User: The target is an Lrp/AsnC family transcriptional regulator from an Alphaproteobacteria bacterium.

Target sequence: MHCIFVQLRCHPGKTYEVADEIYRREIVSELYSTSGEYDLLMKIYLEDGVDIGKWINDNIANIPGISRSLTTLTFRAF

Starting nanobody, numbered sequentially along the chain: QVQLVESGGGLVQAGGSLRLSCAASGRGFSDQSMGWFRQAQGKEREFVATIFPFGGRAYYTNSVKGRFTISRDDATNTVYLQMNSLKPEDTAIYYCAADPAIFSRRYEEEEQYQYWGQGTQVTVSS

Predicted structure:
């Protein structure tokens, strides 16, 4: 299992709808509302060998209401 | 910091109804997941229900589906548990809990929740 984080910036007024769709898809381990440049922080576990870029395109990028995203790979918990 | 205070517990006959309240203080209530857990004497604390922010989706343990309803009022920072058709096996201390995540797949696990109330006793007599 690999842990990745995806931060989402949503179009104005769309954060609720984006969060609701993320709930419906059951794709995150945890979801947070955040301040700053992004609105949502997703914590996701993926099986080893998964093509992360393709997975994001298939499961996240097609959610209506997202203006940009940032994916952060992780290597080791301290 | 979030402080949680439960109320509304008591003694009720089987088949009766009771409404628990959980008053939250502190920051961020409207962005937090809220849950109810219960602990019967001699047993581990178990998940009862959770309600997520933003649309108020709720999830329940199977034994309470159709009988219990969790709700939240963000204007008053309060979570409710409406308990109908109560059974003696519902007897427990009921705890309110809060999780800063707006969603977690681990919503049934007590370790996911960072803040806890002190509990309110519910006793259902036959």
């Amino acid at each position: 299992m690999h842990c990745i984080f995806v931060q989402l910036r949503c179009h104005p007024g769309k954060t609720y709808e984006v969060a609701d769709e993320i709930y419906r898809r059951e794709i995150v381990s945890e979801l947070y509302s955040t301040s700053g440049e992004y609105d949502l922080l997703m914590k996701i576990y993926l099986e080893d060998g998964v093509d992360i870029g393709k997975w994001i395109n298939d499961n996240i990028a097609n959610i209506p209401g997202i203006s940009r995203s940032l994916t952060t790979l992780t290597f080791r918990a301290f | 910091q979030v402080q949680l205070v439960e109320s509304g517990g008591g003694l009720v006959q089987a088949g009766g109804s009771l409404r628990l309240s959980c008053a939250a203080s502190g920051r961020g209530f409207s962005d937090q997941s809220m849950g109810w857990f219960r602990q019967a004497q001699g047993k581990e604390r178990e998940f009862v229900a959770t309600i997520f922010p933003f649309g108020g989706r709720a999830y329940y343990t199977n034994s309470v589906k159709g009988r219990f309803t969790i709700s939240r009022d963000d204007a008053t920072n309060t979570v409710y548990l409406q308990m109908n058709s109560l059974k003696p096996e519902d007897t427990a201390i009921y705890y309110c809990a809060a999780d800063p995540a707006i969603f977690s797949r681990r919503y049934e696990e007590e370790e996911q929740y960072q803040y806890w109330g002190q509990g309110t006793q519910v006793t259902v007599s036959s």

Reply: All structures and binding outcomes here are computed predictions, not measurements.

User: The first trial is F54Y + G55D + R57Q + F103L. What happens?

Reply: It gives a predicted loss. Neither the starting design nor this variant is placed reliably on the target, so contacts cannot explain the difference. The starting design stays.

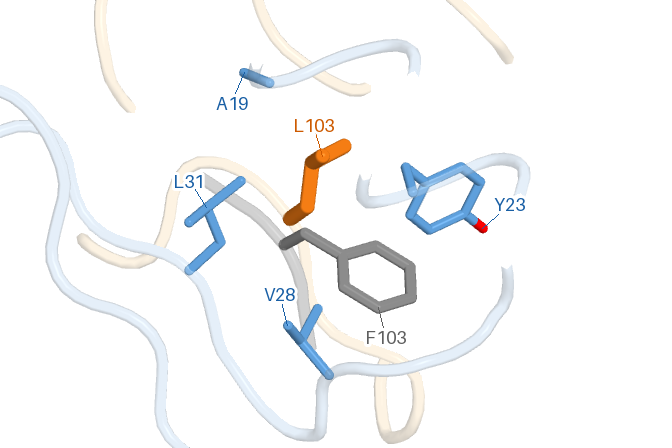
Close-up of F103L with target Ala19, Tyr23, Val28 and Leu31, showing the old side chain in gray, the new one in orange and target residues in blue. Only one of the repeated predictions is pictured each time, with dashes for its possible hydrogen bonds; the description keeps to bonds found in a majority of the models.

User: What about F54V alone?

Reply: The predicted gain is large, and this becomes the best design so far. The nanobody now takes a defined position, with Val54 in its CDR2 loop resting against Tyr16, Ala19 and Asp20 on a target helix. Compact, nonpolar valine may fit that surface more easily here, though there is no reliable earlier pose to compare.

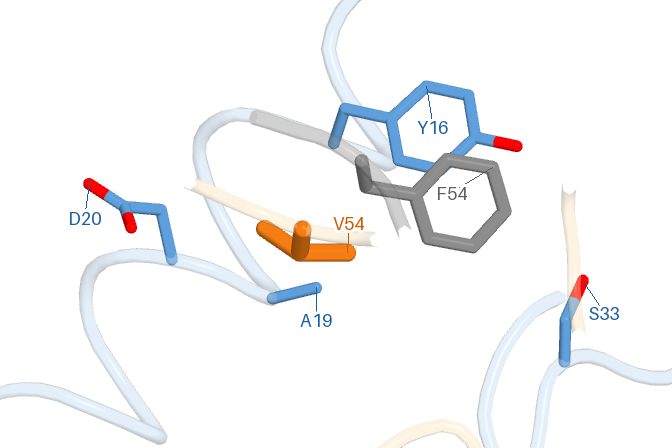
F54V with target Tyr16, Ala19 and Asp20.

User: How does P100K + I102L + F103L + R105K fare in CDR3?

Reply: A large loss is predicted, and the pose becomes uncertain. Binder Ile102 and Phe103 form backbone hydrogen bonds with target Leu31, and Arg105 with target Ser29, pairing the loop with a target strand. Their side chains also pack against the target. Even conservative replacements might upset that fit, but no single substitution can be blamed.

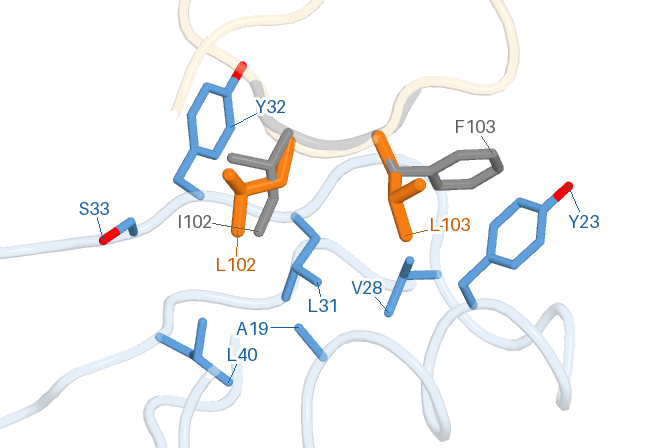
I102L and F103L with target Tyr23, Val28, Leu31 and Tyr32.

User: And Q32L, in CDR1?

Reply: The prediction is essentially unchanged, so it is not kept. Neither glutamine nor leucine makes lasting contact with the target. Binder Val54 loses its packing on target Tyr16, at no evident cost.

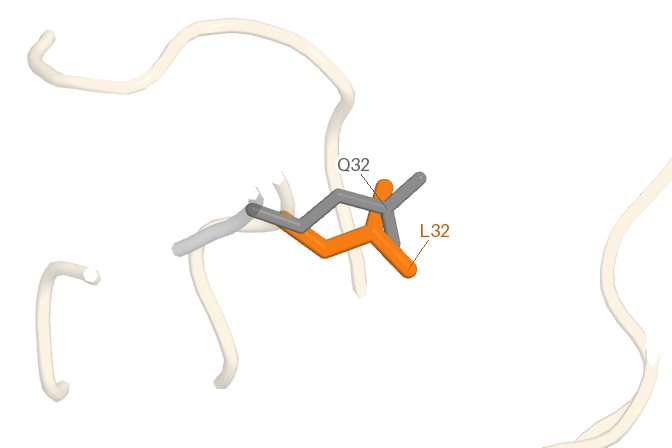
Q32L, with no target residue close enough to be drawn.

User: What does Y59L do?

Reply: It is predicted to be about neutral and is set aside. Tyr59 in CDR2 packs against target Tyr23 and hydrogen-bonds to it, while leucine does neither. Those contacts look useful but are apparently dispensable.

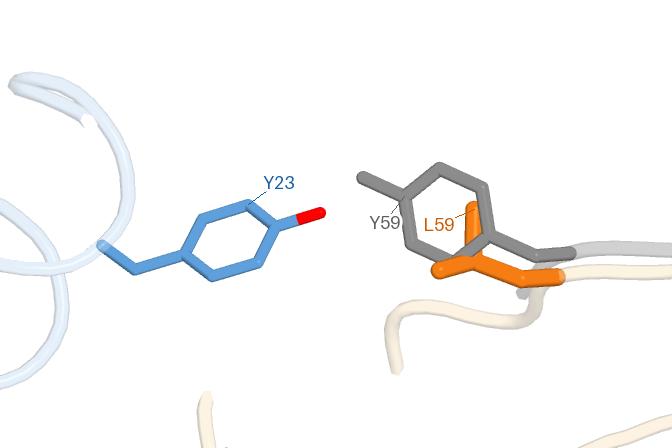
Y59L with target Tyr23.

User: Next is F52L + R57G + A101Y + I102V.

Reply: That brings a large predicted loss, with no dependable pose. Binder Phe52 and Arg57 both lie against target Tyr23, and Arg57 forms a salt bridge with target Asp20, which glycine cannot do. In CDR3, Ala101 and Ile102 sit against target Tyr32, where a bulky tyrosine might crowd and valine might fall short. These possible causes cannot be separated.

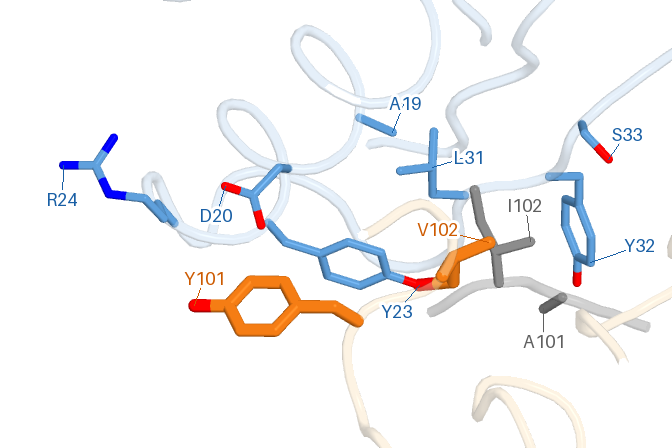
I102V and A101Y with target Leu31, Tyr32 and Ser33.

User: What about D31L + Y59F + P100T + F103D?

Reply: The predicted loss is large, and the binder's position is no longer clear. Aspartate puts a charge where binder Phe103 lay against target Tyr23 and Val28, probably a poor match for that hydrophobic patch. The set also removes the side chains with which binder Asp31 and Tyr59 hydrogen-bond to target Tyr16 and Tyr23, or at least their polar groups.

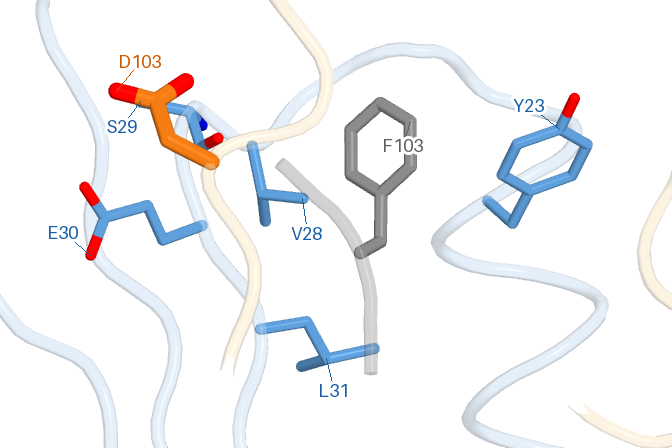
F103D laid onto the earlier design's pose, with target Tyr23, Val28 and Leu31.

User: And R57K + P100E + A101S + R105K?

Reply: Together they cause a large predicted loss and leave the pose unresolved. Binder Arg57 pairs with target Asp20, and Arg105 hydrogen-bonds to the backbone of target Glu26 and Val28. Lysine keeps the charge but lacks arginine's flat, multi-donor tip, which may matter. The new polar groups near target Tyr32 could also contribute.

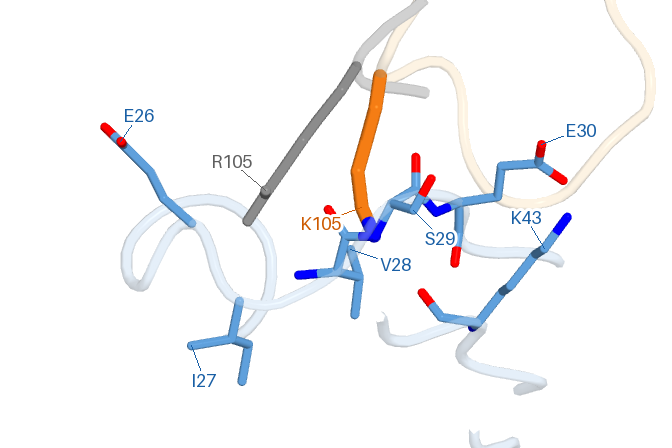
R105K laid onto the earlier design's pose, with target Glu26, Val28 and Ser29.

User: What does F103M do by itself?

Reply: It produces a predicted loss, though the pose survives. Methionine keeps the backbone bond to target Leu31 and the packing on Tyr23, but touches Ala19 and Leu31 instead of Val28. Binder Arg105 also shifts its packing from target Ser29 to Glu26. A rigid aromatic ring seems to suit this patch better than a flexible chain.

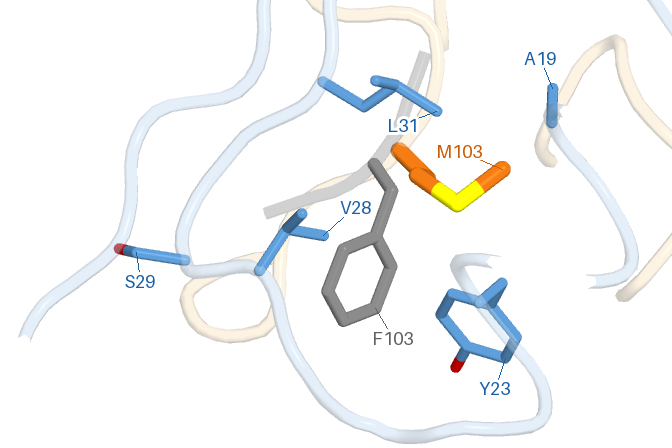
F103M with target Ala19, Tyr23, Val28 and Leu31.

User: And I102N by itself?

Reply: This one substitution gives a large predicted loss, with no trustworthy pose. Isoleucine packs against target Leu31 and Tyr32 while its backbone bonds to Leu31. Polar asparagine presumably suits that nonpolar surface poorly, and it is less inclined to hold a strand shape.

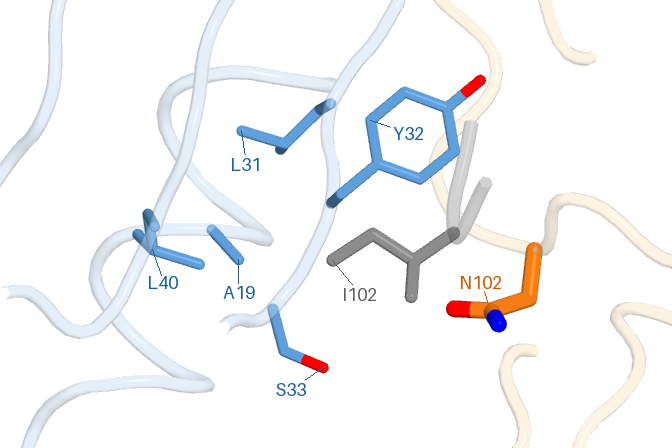
I102N with target Leu31, Tyr32 and Leu40.

User: How about S30L + Y59K + P100G + S104Q?

Reply: A gain is predicted, and all four carry forward into the best design so far. Binder Ser104 only grazed target Ser29 and Glu30, whereas the longer glutamine packs against Glu30. That may help, though it is not tested alone. Binder Leu30 and Lys59 make no persistent contact, and Gly100, like the proline, just brushes target Tyr32.

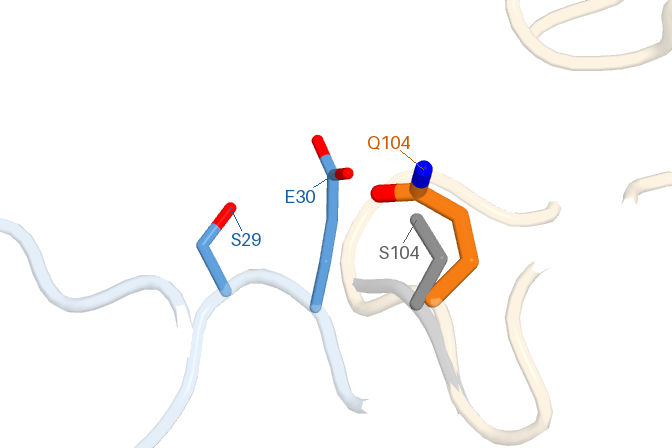
S104Q with target Ser29 and Glu30.

User: Next comes G55V + G56M + R57M + R105S.

Reply: The result is a large predicted loss, without a settled pose. Methionine cannot form binder Arg57's salt bridge to target Asp20, and serine is probably too short for Arg105's bonds to the backbone of target Glu26 and Val28. Replacing both glycines may also strain CDR2, where Gly55's backbone bonds to target Tyr16.

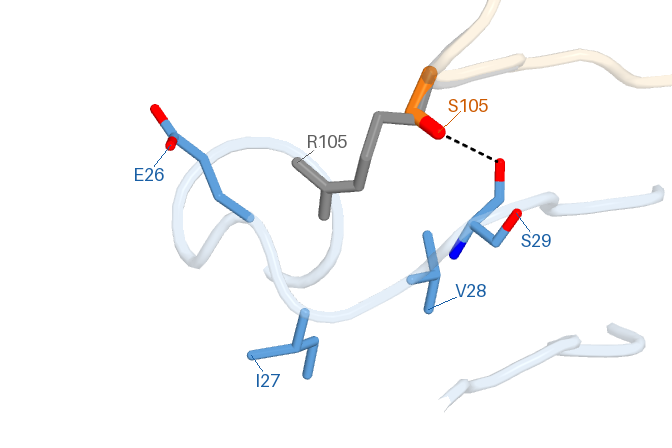
R105S with target Glu26, Val28 and Ser29.

User: What about Q32L + P53F + G100K + Q112K?

Reply: This set yields a predicted gain and becomes the best design so far. Binder Pro53 had no lasting contact, but Phe53 packs against target Tyr16, which Val54 now leaves. Lys112 comes lightly into contact with target Glu30, an opposite charge. Lys100 still only skims target Tyr32, and Leu32 stays clear. The new aromatic contact is a plausible contributor, but it is not isolated.

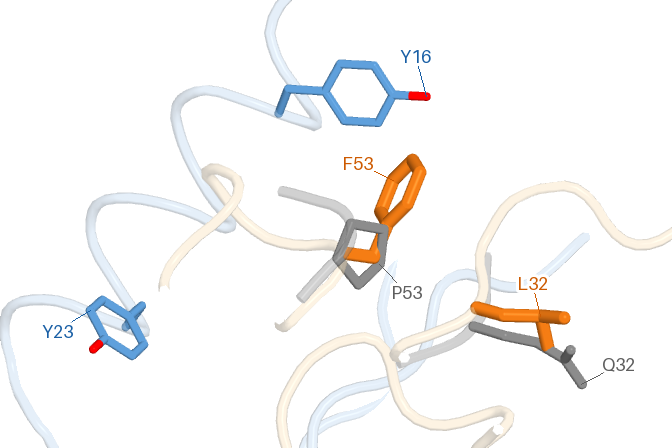
P53F and Q32L with target Tyr16 and Tyr23.

User: And F53P + V54F + K100R + Q104S?

Reply: There is no appreciable predicted change, so the best design so far stays. Binder Pro53 and Ser104 largely give up the packing on target Tyr16 and Glu30. However, Phe54 covers target Tyr16 and Asp20 as well as valine's Ala19 and Tyr23, and binder Leu30 gains a backbone hydrogen bond to Tyr16. These effects may cancel. Phenylalanine evidently can fit at 54, so bulk alone does not explain the earlier gain from F54V.

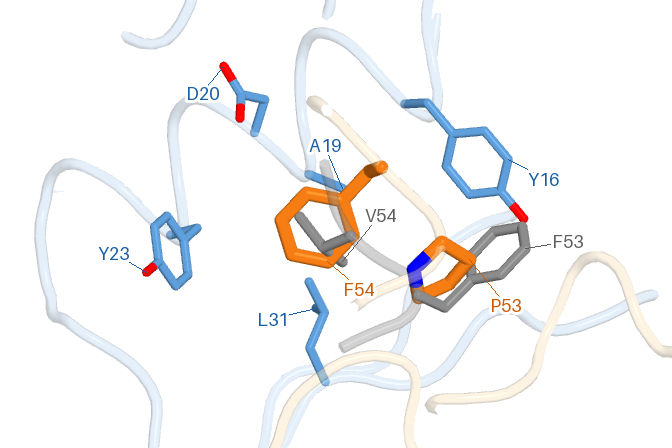
V54F and F53P with target Tyr16, Ala19, Asp20 and Tyr23.

User: What happens with D31N + F53T + I102A + F103Y?

Reply: A large predicted loss follows, although the pose holds. Binder Ala102 and Tyr103 keep their backbone bonds to target Leu31, and Gln104 gains a hydrogen bond to target Glu30. But Ala102 loses the packing on target Leu31, Tyr32 and Ser33, Tyr103 loses Ser29, and Thr53 loses Tyr16. Backbone pairing seems insufficient without side chains to fill the surface.

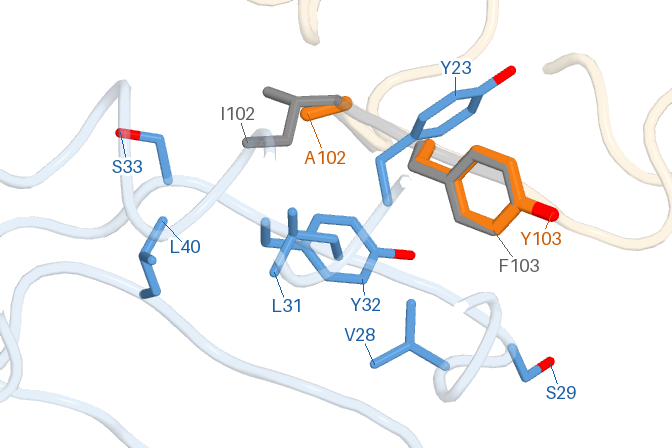
F103Y and I102A with target Tyr23, Val28, Leu31 and Tyr32.

User: And F52I + K100D + I102M + F103N?

Reply: The prediction shows a large loss and no reliable placement. Binder Phe52 and Phe103 both contact target Tyr23, and both rings disappear. Methionine also replaces the branched Ile102 on the target strand. Weaker hydrophobic packing is a likely cause, though the charge reversal at binder position 100 could add to it.

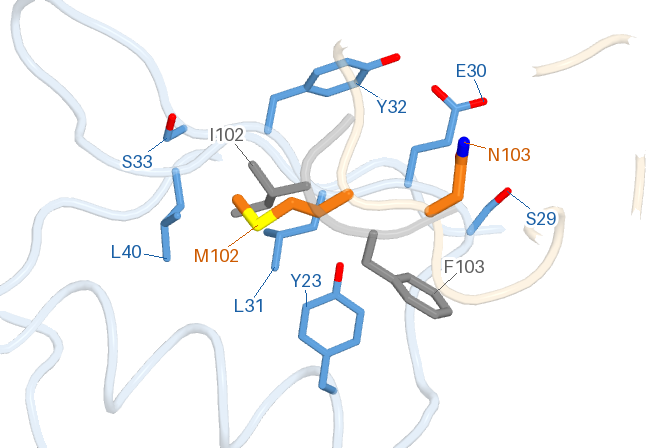
I102M and F103N with target Tyr23, Leu31 and Tyr32.

User: How does D31N + R57L + F103L + K112R do?

Reply: It suffers a large predicted loss, and the pose is uncertain. Binder positions 31 and 112 touched the target only lightly, so suspicion falls on the other two. Leu57 cannot pair with target Asp20, and Leu103 offers no ring to target Tyr23 and Val28. Removing Arg57's charge from beside target Arg24 does not rescue the set.

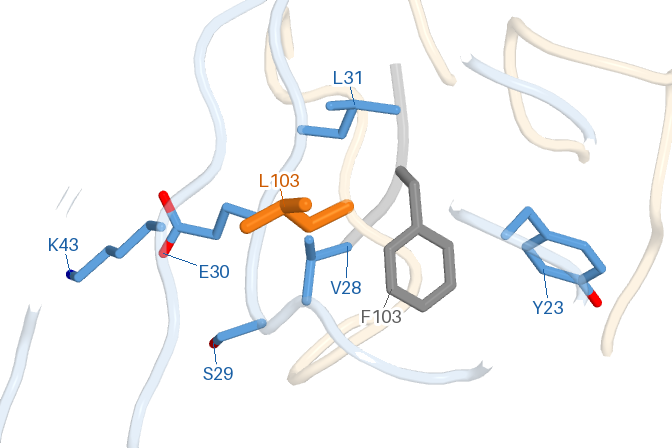
F103L laid onto the earlier design's pose, with target Tyr23, Val28 and Ser29.

User: What about G55N + R57I + A101V + Q104R?

Reply: Here the predicted loss is large, with no well-defined complex. Arginine at binder position 104 might complement target Glu30, which glutamine packs against. But Ile57 removes the salt bridge to target Asp20, and valine may crowd the spot where binder Ala101 meets target Tyr32. Their separate effects are unknown.

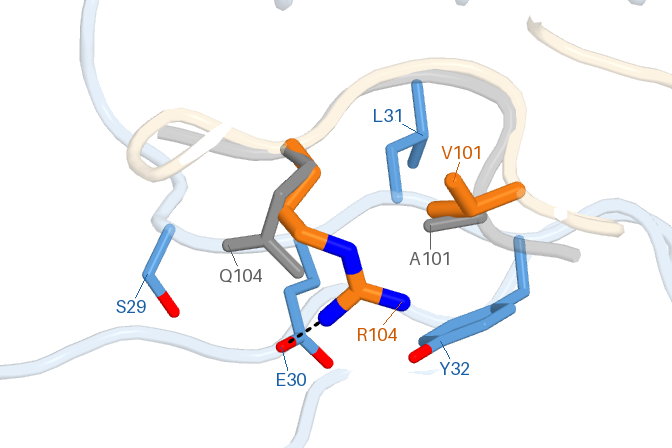
A101V and Q104R with target Glu30 and Tyr32.

User: And V54I + R57A + I102V + F103E?

Reply: These lead to a large predicted loss and an undetermined pose. The swaps at binder positions 54 and 102 are chemically mild. More likely causes are Ala57, which gives up the salt bridge to target Asp20, and Glu103, which puts a charge where phenylalanine met target Tyr23 and Val28.

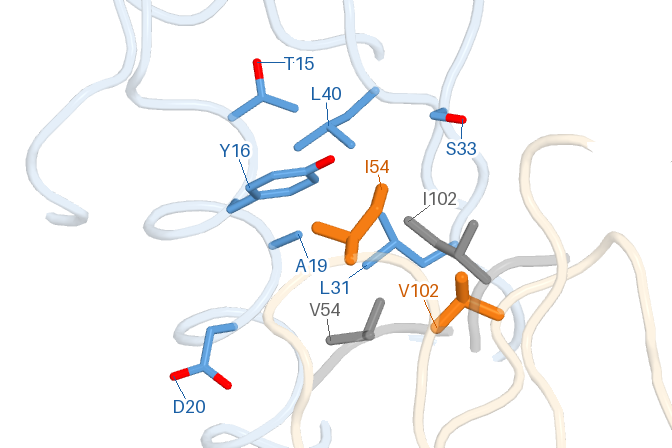
I102V and V54I with target Tyr16, Ala19, Asp20 and Leu31.

User: Which design is best overall, and what does this target want?

Reply: The best is the design reached with Q32L + P53F + G100K + Q112K, a large predicted gain over the start with a confidently modelled interface. Its full set of substitutions is S30L + Q32L + P53F + F54V + Y59K + P100K + S104Q + Q112K.

Final sequence: QVQLVESGGGLVQAGGSLRLSCAASGRGFLDLSMGWFRQAQGKEREFVATIFFVGGRAKYTNSVKGRFTISRDDATNTVYLQMNSLKPEDTAIYYCAADKAIFQRRYEEEEKYQYWGQGTQVTVSS

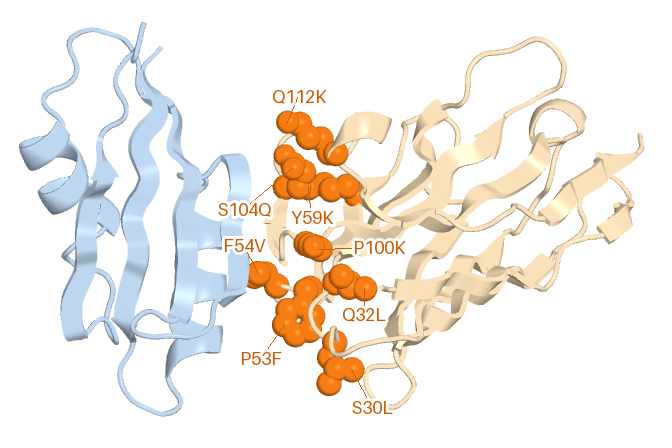
The final complex, with the target pale blue, the binder pale orange and side chains that differ from the start as orange spheres.

The predictions favor a binder that pairs CDR3 with the target strand from Ser29 to Ser33 while CDR2 covers the neighboring helix. In CDR3, they favor hydrophobic, branched Ile102 against target Leu31 and Tyr32, and aromatic Phe103 against target Tyr23 and Val28, both backed by single substitutions. The best design also has small Ala101 by target Tyr32, Gln104 on Glu30, and Arg105 bonding to the target backbone.

In CDR2, they favor nonpolar cover for target Tyr16, Ala19 and Tyr23, supplied by binder Phe52, Phe53 and Val54, with Arg57 pairing with target Asp20. Every variant replacing Arg57 or Arg105 shows a predicted loss, though always alongside other substitutions. Binder positions 32, 59 and 100 appear more tolerant.

The predictions argue against polar or charged side chains at binder positions 102 and 103, against shrinking either one, and against giving up the two arginines, even for lysine.